# Reshaping a nanobody against the immunity protein Imm1

The starting design is a nanobody with no convincing predicted position on its target, the immunity protein Imm1 from Micromonosporaceae. All structures and outcomes described here are computed, and none has been confirmed by experiment.

The target sequence, possibly a single domain: MTEIVWGGGAGESAFVTAASVRSVLVELDRSAVAFPFIAEVVIENGDSLGIALGRVKSVLNFVSASKKPPYLASEGRSPAAGDGVVRFDYFGSATEFPSWQEIPMSDAMDAVCNFVATGVRPDSVAWTEV

The starting nanobody: QLQLVESGGGLVQAGGSMRLSCAASGTSLLPKVGWHRQAPGKQRELVARIIFIAESYDDSVKGRFTISRDNTKNTVYLQMNSLKVEDTAVYYCAAVEGTDPRESADYFDYWGQGTQVTVSS

The two are predicted to dock like this:
Amino acid sequence: MTEIVWGGGAGESAFVTAASVRSVLVELDRSAVAFPFIAEVVIENGDSLGIALGRVKSVLNFVSASKKPPYLASEGRSPAAGDGVVRFDYFGSATEFPSWQEIPMSDAMDAVCNFVATGVRPDSVAWTEV
Amino acid sequence: QLQLVESGGGLVQAGGSMRLSCAASGTSLLPKVGWHRQAPGKQRELVARIIFIAESYDDSVKGRFTISRDNTKNTVYLQMNSLKVEDTAVYYCAAVEGTDPRESADYFDYWGQGTQVTVSS
């Protein structure tokens, strides 16, 4: 059973299916505008895909069921300008992510939907080992 | 079971630099690792944390301290530059066995025994 988890210490979660996951993501993204956060999508085998919500762009993080390195981070097509970081609430704390991870939100949601439907890390996203 | 052993502490003059190491054994380093410190008479406080590639730092150390890890050596580092007398503390390495986004960012399961850092004026 696939679960999406957010809220850090608040413990918010919902079960999702391939048919429902996009509508849940859209609802969460809308709610995240005031306070952007990372949600974790965990499929049956324990693999997880974290998605940043609440901004025009997102970041993705993939962690296998073993929870051991290597971890995989999304890689955008161009370096972002500025201080080189973007900030999201993660595990209940404001957390900095490298801006080179940023991809369009639509690409991130498509990737999560594919992940839930197939059980396989989406190949539509460029990944960097971290 | 995961065990964490800190090293690299000692005496250093203010303005100097020092690198702490935390060697993990018993399993691979986990996605969430961090450094805490405890000064005499004060509560233990988070100094720096890394979750995957994402870093978080206490405001008092931003720009001076850098957390990193080397997964092939199963080791976490804390590079400390521009040290101040106020940085004097016992520094602890900490980790979580699993990742659970329901848990607080400040929650850690495993702790090392600590290494003393003393900054003299």

Residues are numbered sequentially along each chain, not by an antibody scheme. Substitutions are always in the nanobody, and each mutant is compared with the template, meaning the best design so far.

Mutant 1. Is p.Glu103Gly, in the CDR3 loop, a gain or a loss for binding? With the starting design unplaced, Glu103 has no reliable contacts. Result: seemingly a loss, by prediction. The mutant is also unplaced, so contacts cannot explain the decline, and the template stands.

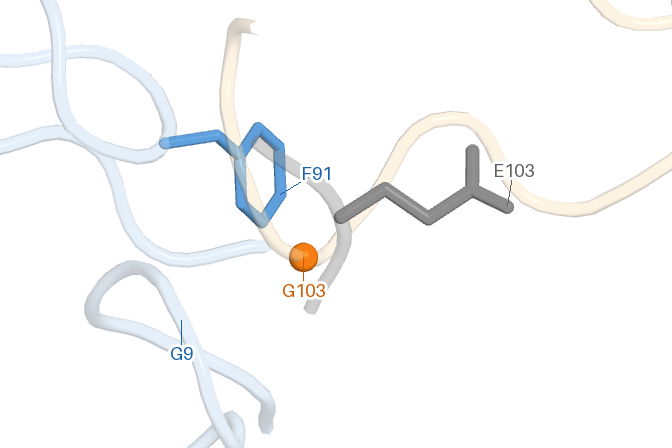
The p.Glu103Gly site, with the old side chain in gray, the new residue in orange, and target Gly9 and Phe91 in blue. These views use one predicted model apiece and draw its polar contacts as dashes; the text follows the consensus of the predictions, so the two can differ.

Mutant 2. Would p.Glu55Thr in CDR2, together with p.Thr99Tyr in CDR3, help or hurt binding? Neither original residue has a defined partner. Result: a predicted gain, and both substitutions enter the template. Thr55 makes a backbone-to-backbone hydrogen bond with target Glu96, while Tyr99 rests against target Lys67 and Phe91 and hydrogen-bonds to target Tyr90. Threonine suits an extended backbone, and tyrosine offers both a ring and a hydroxyl, so either could be responsible.

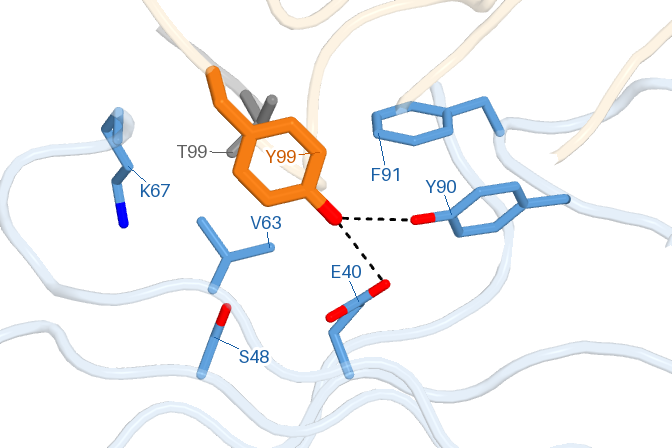
The p.Thr99Tyr site with target Glu40, Lys67, Tyr90 and Phe91.

Mutant 3. Do p.Ile53Phe in CDR2 and p.Ala105Met in CDR3 leave affinity intact? Ile53 nestles against target Pro98, Trp100 and Val130, and Ala105 touches target Phe91. Result: no, predicted affinity drops sharply. The nanobody no longer settles into a reliable position. One or both larger side chains may crowd the interface, but their effects cannot be separated.

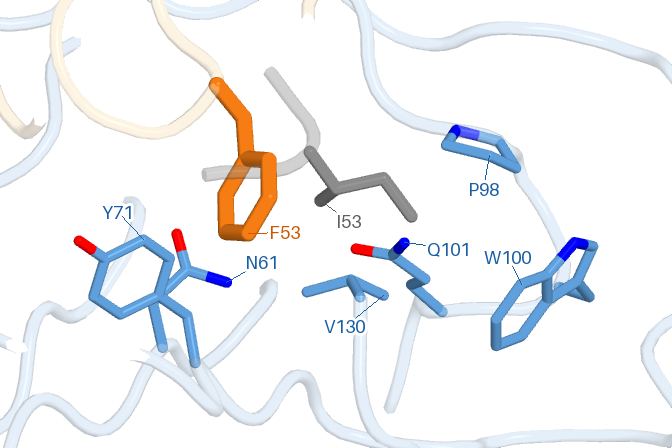
The p.Ile53Phe site with target Pro98, Trp100 and Val130.

Mutant 4. Is p.Arg49Tyr likely to strengthen binding? Arg49, in CDR2, hydrogen-bonds to target Thr95. Result: yes, a gain is predicted, and Tyr49 is carried forward. The tyrosine keeps a hydrogen bond to target Thr95 and adds both packing and a hydrogen bond with target Ser93, although binder Ala105 stops packing against target Phe91. The benefit may owe more to removing a long, charged arginine than to the new contacts.

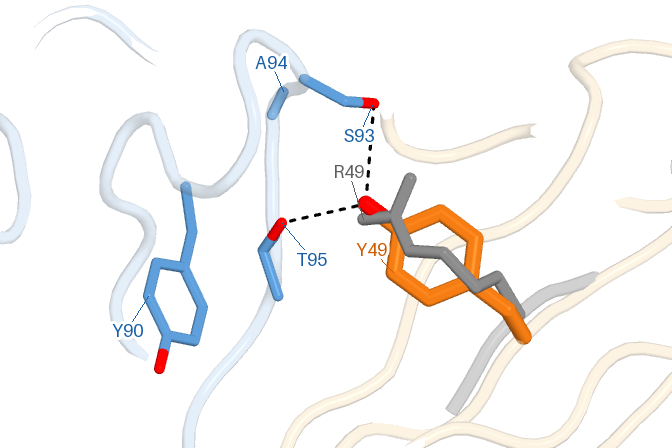
The p.Arg49Tyr site with target Tyr90, Ser93, Ala94 and Thr95.

Mutant 5. Would ordering p.Ala54Arg give us a better binder? The methyl group of Ala54, in CDR2, sits against target Phe97. Result: no, a far worse binder is predicted. No dependable placement remains, probably because a long, charged side chain fits poorly where a methyl meets an aromatic ring.

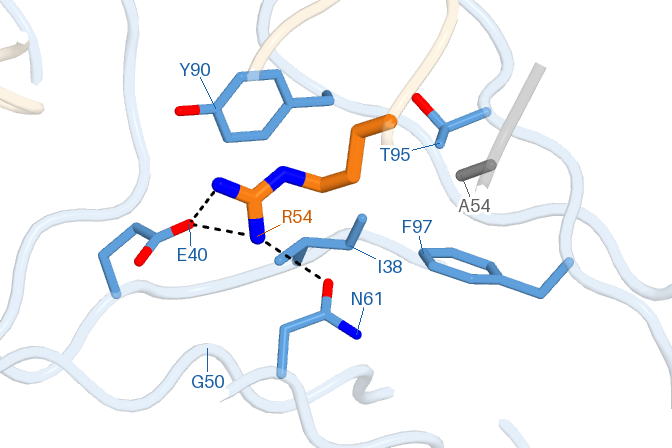
The p.Ala54Arg site with target Tyr90, Thr95 and Phe97.

Mutant 6. Should we expect a gain or a loss from p.Ile51Asn? Ile51, in CDR2, leans on target Tyr90. Result: seemingly a large loss in modelled binding. The nanobody's position becomes uncertain. Asparagine is polar and somewhat smaller, which suggests that the target's ring needs a nonpolar partner here.

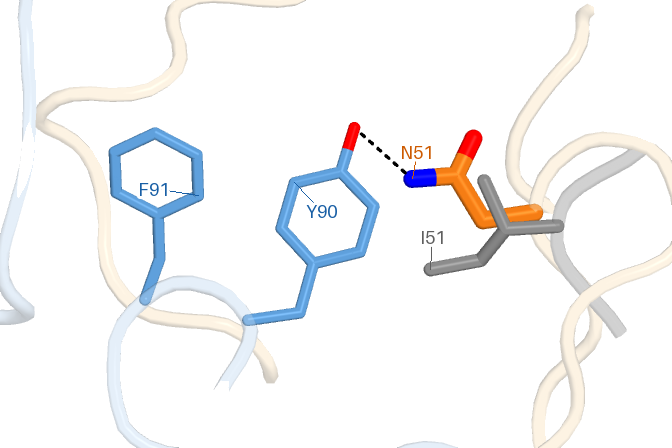
The p.Ile51Asn site with target Tyr90 and Phe91.

Mutant 7. Would p.Phe52Gly with p.Ala54Tyr be a gain or a loss? In CDR2, Phe52 lies across target Asn61, Val63 and Tyr71, while Ala54 meets target Phe97. Result: a large predicted loss. The complex has no trustworthy arrangement. Glycine may leave a cavity and loosen the loop, tyrosine may overfill a small space, or both may contribute.

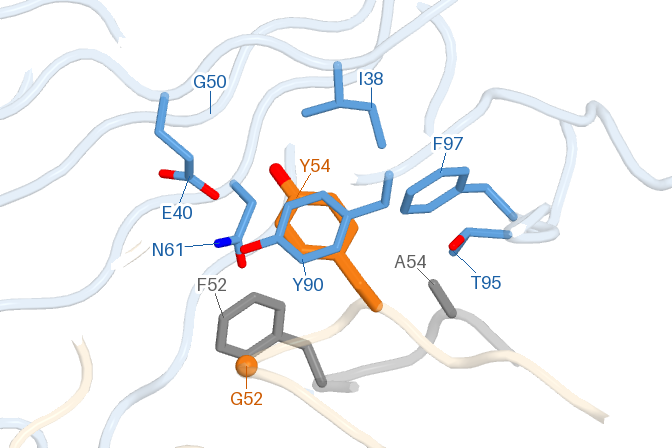
The p.Phe52Gly and p.Ala54Tyr sites with target Asn61, Tyr90 and Phe97.

Mutant 8. Does affinity survive p.Ile51Glu? This again replaces the isoleucine beside target Tyr90. Result: no, computed affinity falls steeply. Glu51 still touches that tyrosine, but binder Ala105 loses its backbone hydrogen bond with target Phe91. Partly burying a negative charge against an aromatic surface is probably costly.

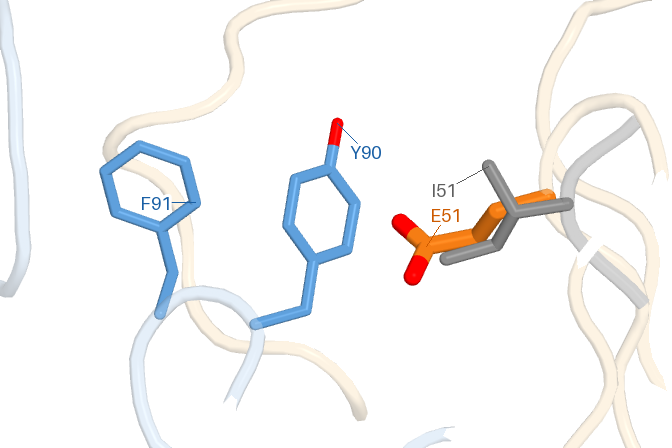
The p.Ile51Glu site with target Tyr90 and Phe91.

Mutant 9. Is p.Tyr49Ser likely to tighten binding? Tyr49 hydrogen-bonds to target Ser93 and Thr95 and packs against the former. Result: no, it is predicted to be about neutral, and the template keeps Tyr49. Ser49 makes no lasting contact, but binder Ser56 picks up a hydrogen bond to target Ser93, which may compensate. Binder Lys62 also approaches the like-charged target Arg87. The tyrosine ring appears dispensable.

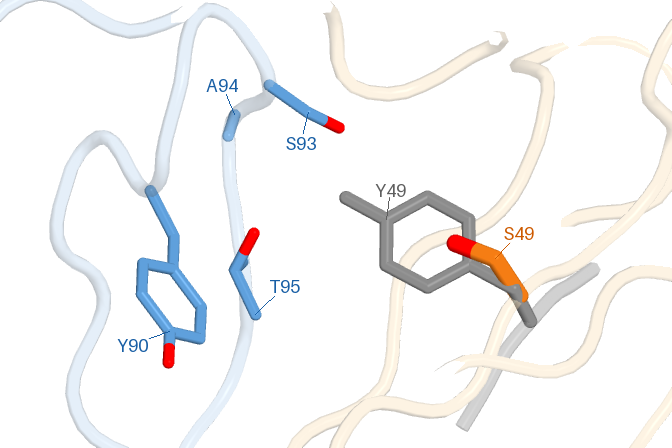
The p.Tyr49Ser site with target Tyr90, Ser93, Ala94 and Thr95.

Mutant 10. Would p.Ile53Lys deliver a better binder than the template? Ile53 occupies the nonpolar patch formed by target Pro98, Trp100 and Val130. Result: no, a worse binder is expected. Lys53 reaches the proline and valine but misses the tryptophan, and CDR3 loses contacts with target Lys67 and Phe91. Binder Lys62 gains a salt bridge to target Glu96 while nearing target Arg87. The patch seems to prefer a branched hydrocarbon to a flexible, charged chain.

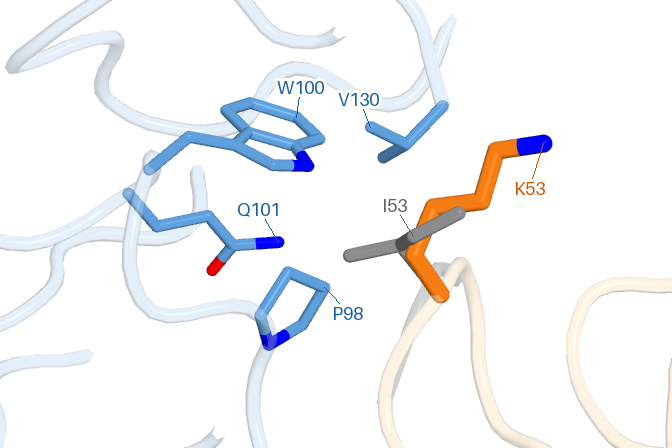
The p.Ile53Lys site with target Pro98, Trp100, Gln101 and Val130.

Mutant 11. Is p.Pro101Lys a gain or a loss for binding? Pro101, in CDR3, presses against target Glu40 and Phe91. Result: seemingly a loss, as computed. Lys101 keeps both contacts and adds a salt bridge to target Glu40, but binder Tyr99 slips off target Lys67. Proline's rigidity may be worth more to this loop than an extra charge pair.

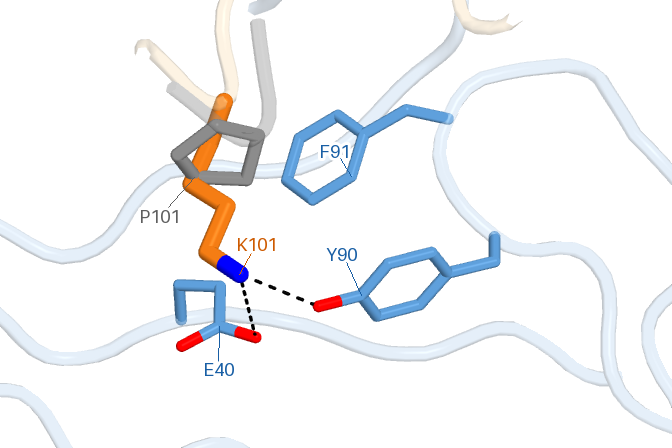
The p.Pro101Lys site with target Glu40, Tyr90 and Phe91.

Mutant 12. Would binding gain or lose from p.Ile53Tyr plus p.Pro101Val? Ile53 contacts target Pro98, Trp100 and Val130, and Pro101 contacts target Glu40 and Phe91. Result: a predicted loss. Tyr53 trades target Trp100 for target Ala73, while Val101 retains only target Glu40. Each gives up an aromatic partner, so either might account for the decline.

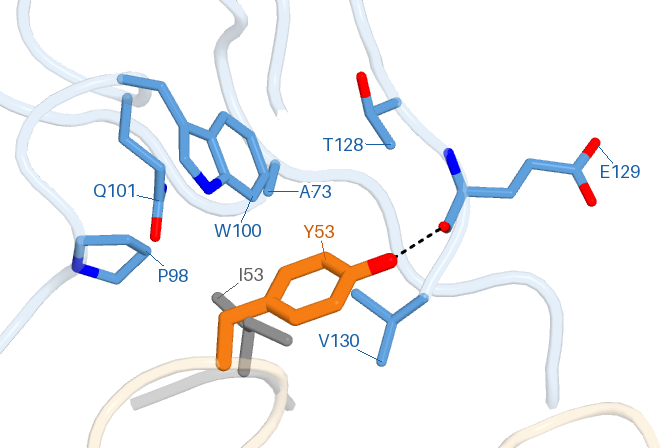
The p.Ile53Tyr site with target Ala73, Pro98, Trp100 and Val130.

Mutant 13. Does p.Thr55Leu leave affinity intact? Thr55 holds target Glu96 through a hydrogen bond between their backbones. Result: no, modelled affinity drops a long way. Leu55 keeps that bond, but binder Ala105 loses its backbone bond to target Phe91, and binder Lys62 nears target Arg87. Threonine branches close to the backbone and may support pairing with the target's strand better than leucine does.

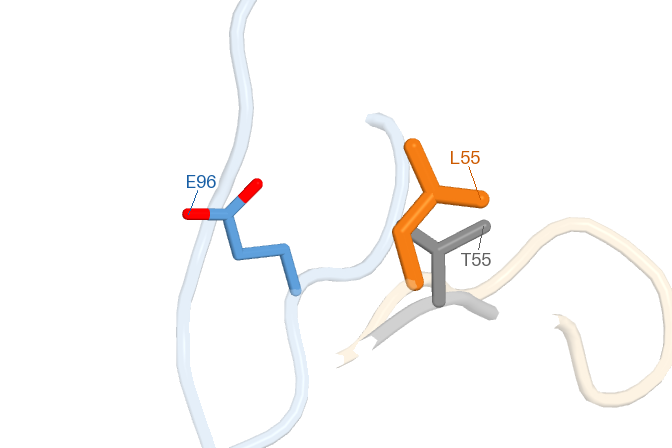
The p.Thr55Leu site with target Glu96.

Mutant 14. Is stronger binding likely with p.Thr55His? The same threonine, paired with target Glu96, is replaced. Result: no, binding is predicted to weaken greatly. The backbone bond again persists. Binder Lys62 bridges to target Glu96 but approaches target Arg87, and binder Asn71 loses its hydrogen bond to the backbone of target Val130. These shifts hardly explain so large a drop, though a preference for a small, strand-favoring residue would fit.

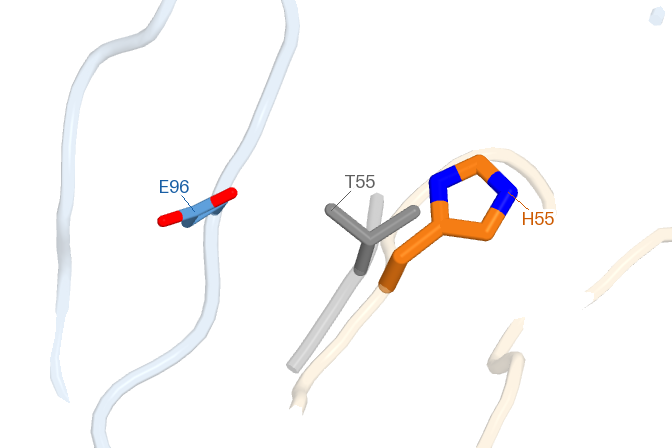
The p.Thr55His site with target Glu96.

Mutant 15. Would ordering p.Phe52Ile give us a better binder? The Phe52 ring covers target Asn61, Val63 and Tyr71. Result: yes, a far better binder is predicted, and it becomes the template. Ile52 keeps the same partners, and new contacts appear elsewhere: binder Ser28 meets target Lys68, binder Lys32 meets target Phe91, and binder Pro101 forms a backbone hydrogen bond with target Gly8. The more compact side chain may let CDR1 and CDR3 settle closer.

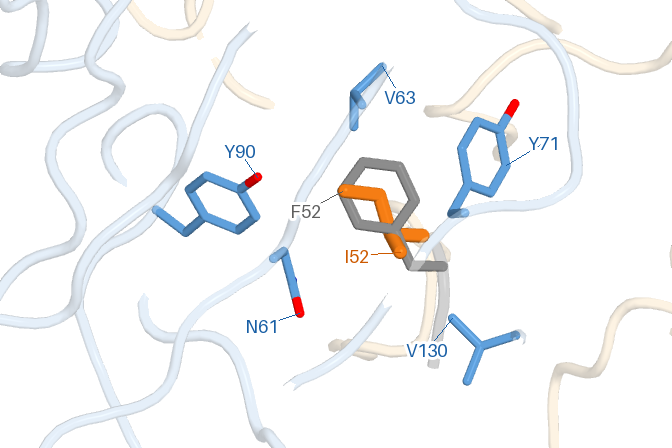
The p.Phe52Ile site with target Asn61, Val63 and Tyr71.

Mutant 16. Is p.Ile52Phe combined with p.Ile53Tyr a gain or a loss? Ile52 sits on target Asn61, Val63 and Tyr71, and Ile53 on target Pro98, Trp100 and Val130. Result: seemingly a large loss in predicted binding. Phe52 misses target Asn61, which Tyr53 now touches along with target Ala73, Phe97, Val130 and Gln101, hydrogen-bonding to the last. Binder Leu29 loses its bond to target Tyr71, and binder Lys32 and Ile51 leave target Phe91. Undoing the previous substitution could explain much of this, leaving the tyrosine's share unclear.

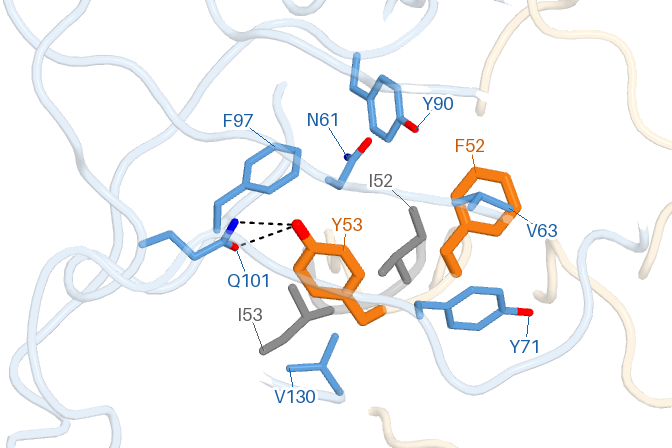
The p.Ile52Phe and p.Ile53Tyr sites with target Asn61, Val63, Tyr71 and Gln101.

Mutant 17. Would p.Ile51Tyr help or hurt binding? Ile51 now touches both target Tyr90 and Phe91. Result: a large computed loss. Tyr51 stays on target Tyr90 and hydrogen-bonds to target Glu40, but both it and binder Lys32 lose target Phe91. Binder Tyr99 also stops packing against target Glu40 and Val63. The bulky ring probably gains its hydrogen bond by displacing its neighbors.

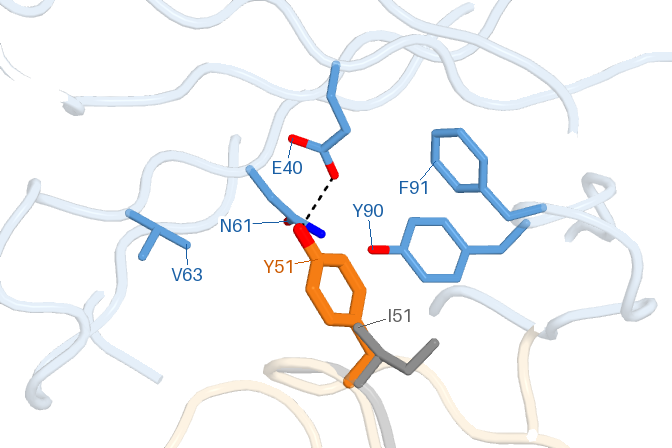
The p.Ile51Tyr site with target Glu40, Val63, Tyr90 and Phe91.

The best design of the series is mutant 15, carrying p.Arg49Tyr, p.Phe52Ile, p.Glu55Thr and p.Thr99Tyr. It ranks far above the start and has a confidently predicted interface.

Its sequence: QLQLVESGGGLVQAGGSMRLSCAASGTSLLPKVGWHRQAPGKQRELVAYIIIIATSYDDSVKGRFTISRDNTKNTVYLQMNSLKVEDTAVYYCAAVEGYDPRESADYFDYWGQGTQVTVSS

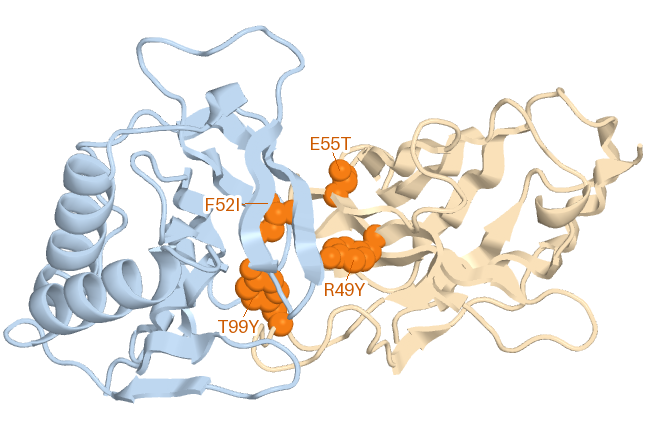
The final complex, with the target in pale blue, the nanobody in pale orange and the side chains that differ from the start as orange spheres.

Against Imm1, the predictions favor a compact, nonpolar CDR2: Ile51 on target Tyr90 and Phe91, Ile52 on target Asn61, Val63 and Tyr71, Ile53 on target Pro98, Trp100 and Val130, and a small Ala54 on target Phe97. Threonine is preferred at binder position 55, whose backbone pairs with target Glu96, while position 49 accepts tyrosine or serine. In CDR3, the favored design sets an aromatic Tyr99 and a rigid Pro101 against target Glu40 and Phe91. Binder Arg102 adds a salt bridge to target Glu3, though no mutant tests it.

The predictions argue against charge at binder positions 51, 53, 54 and 101, asparagine at 51, and leucine or histidine at 55. Aromatic rings fare poorly at 51 and 52, and possibly at 53 and 54, where they appear only in double mutants. On this surface, preserving the close fit of the loops seems to matter more than adding a hydrogen bond or salt bridge.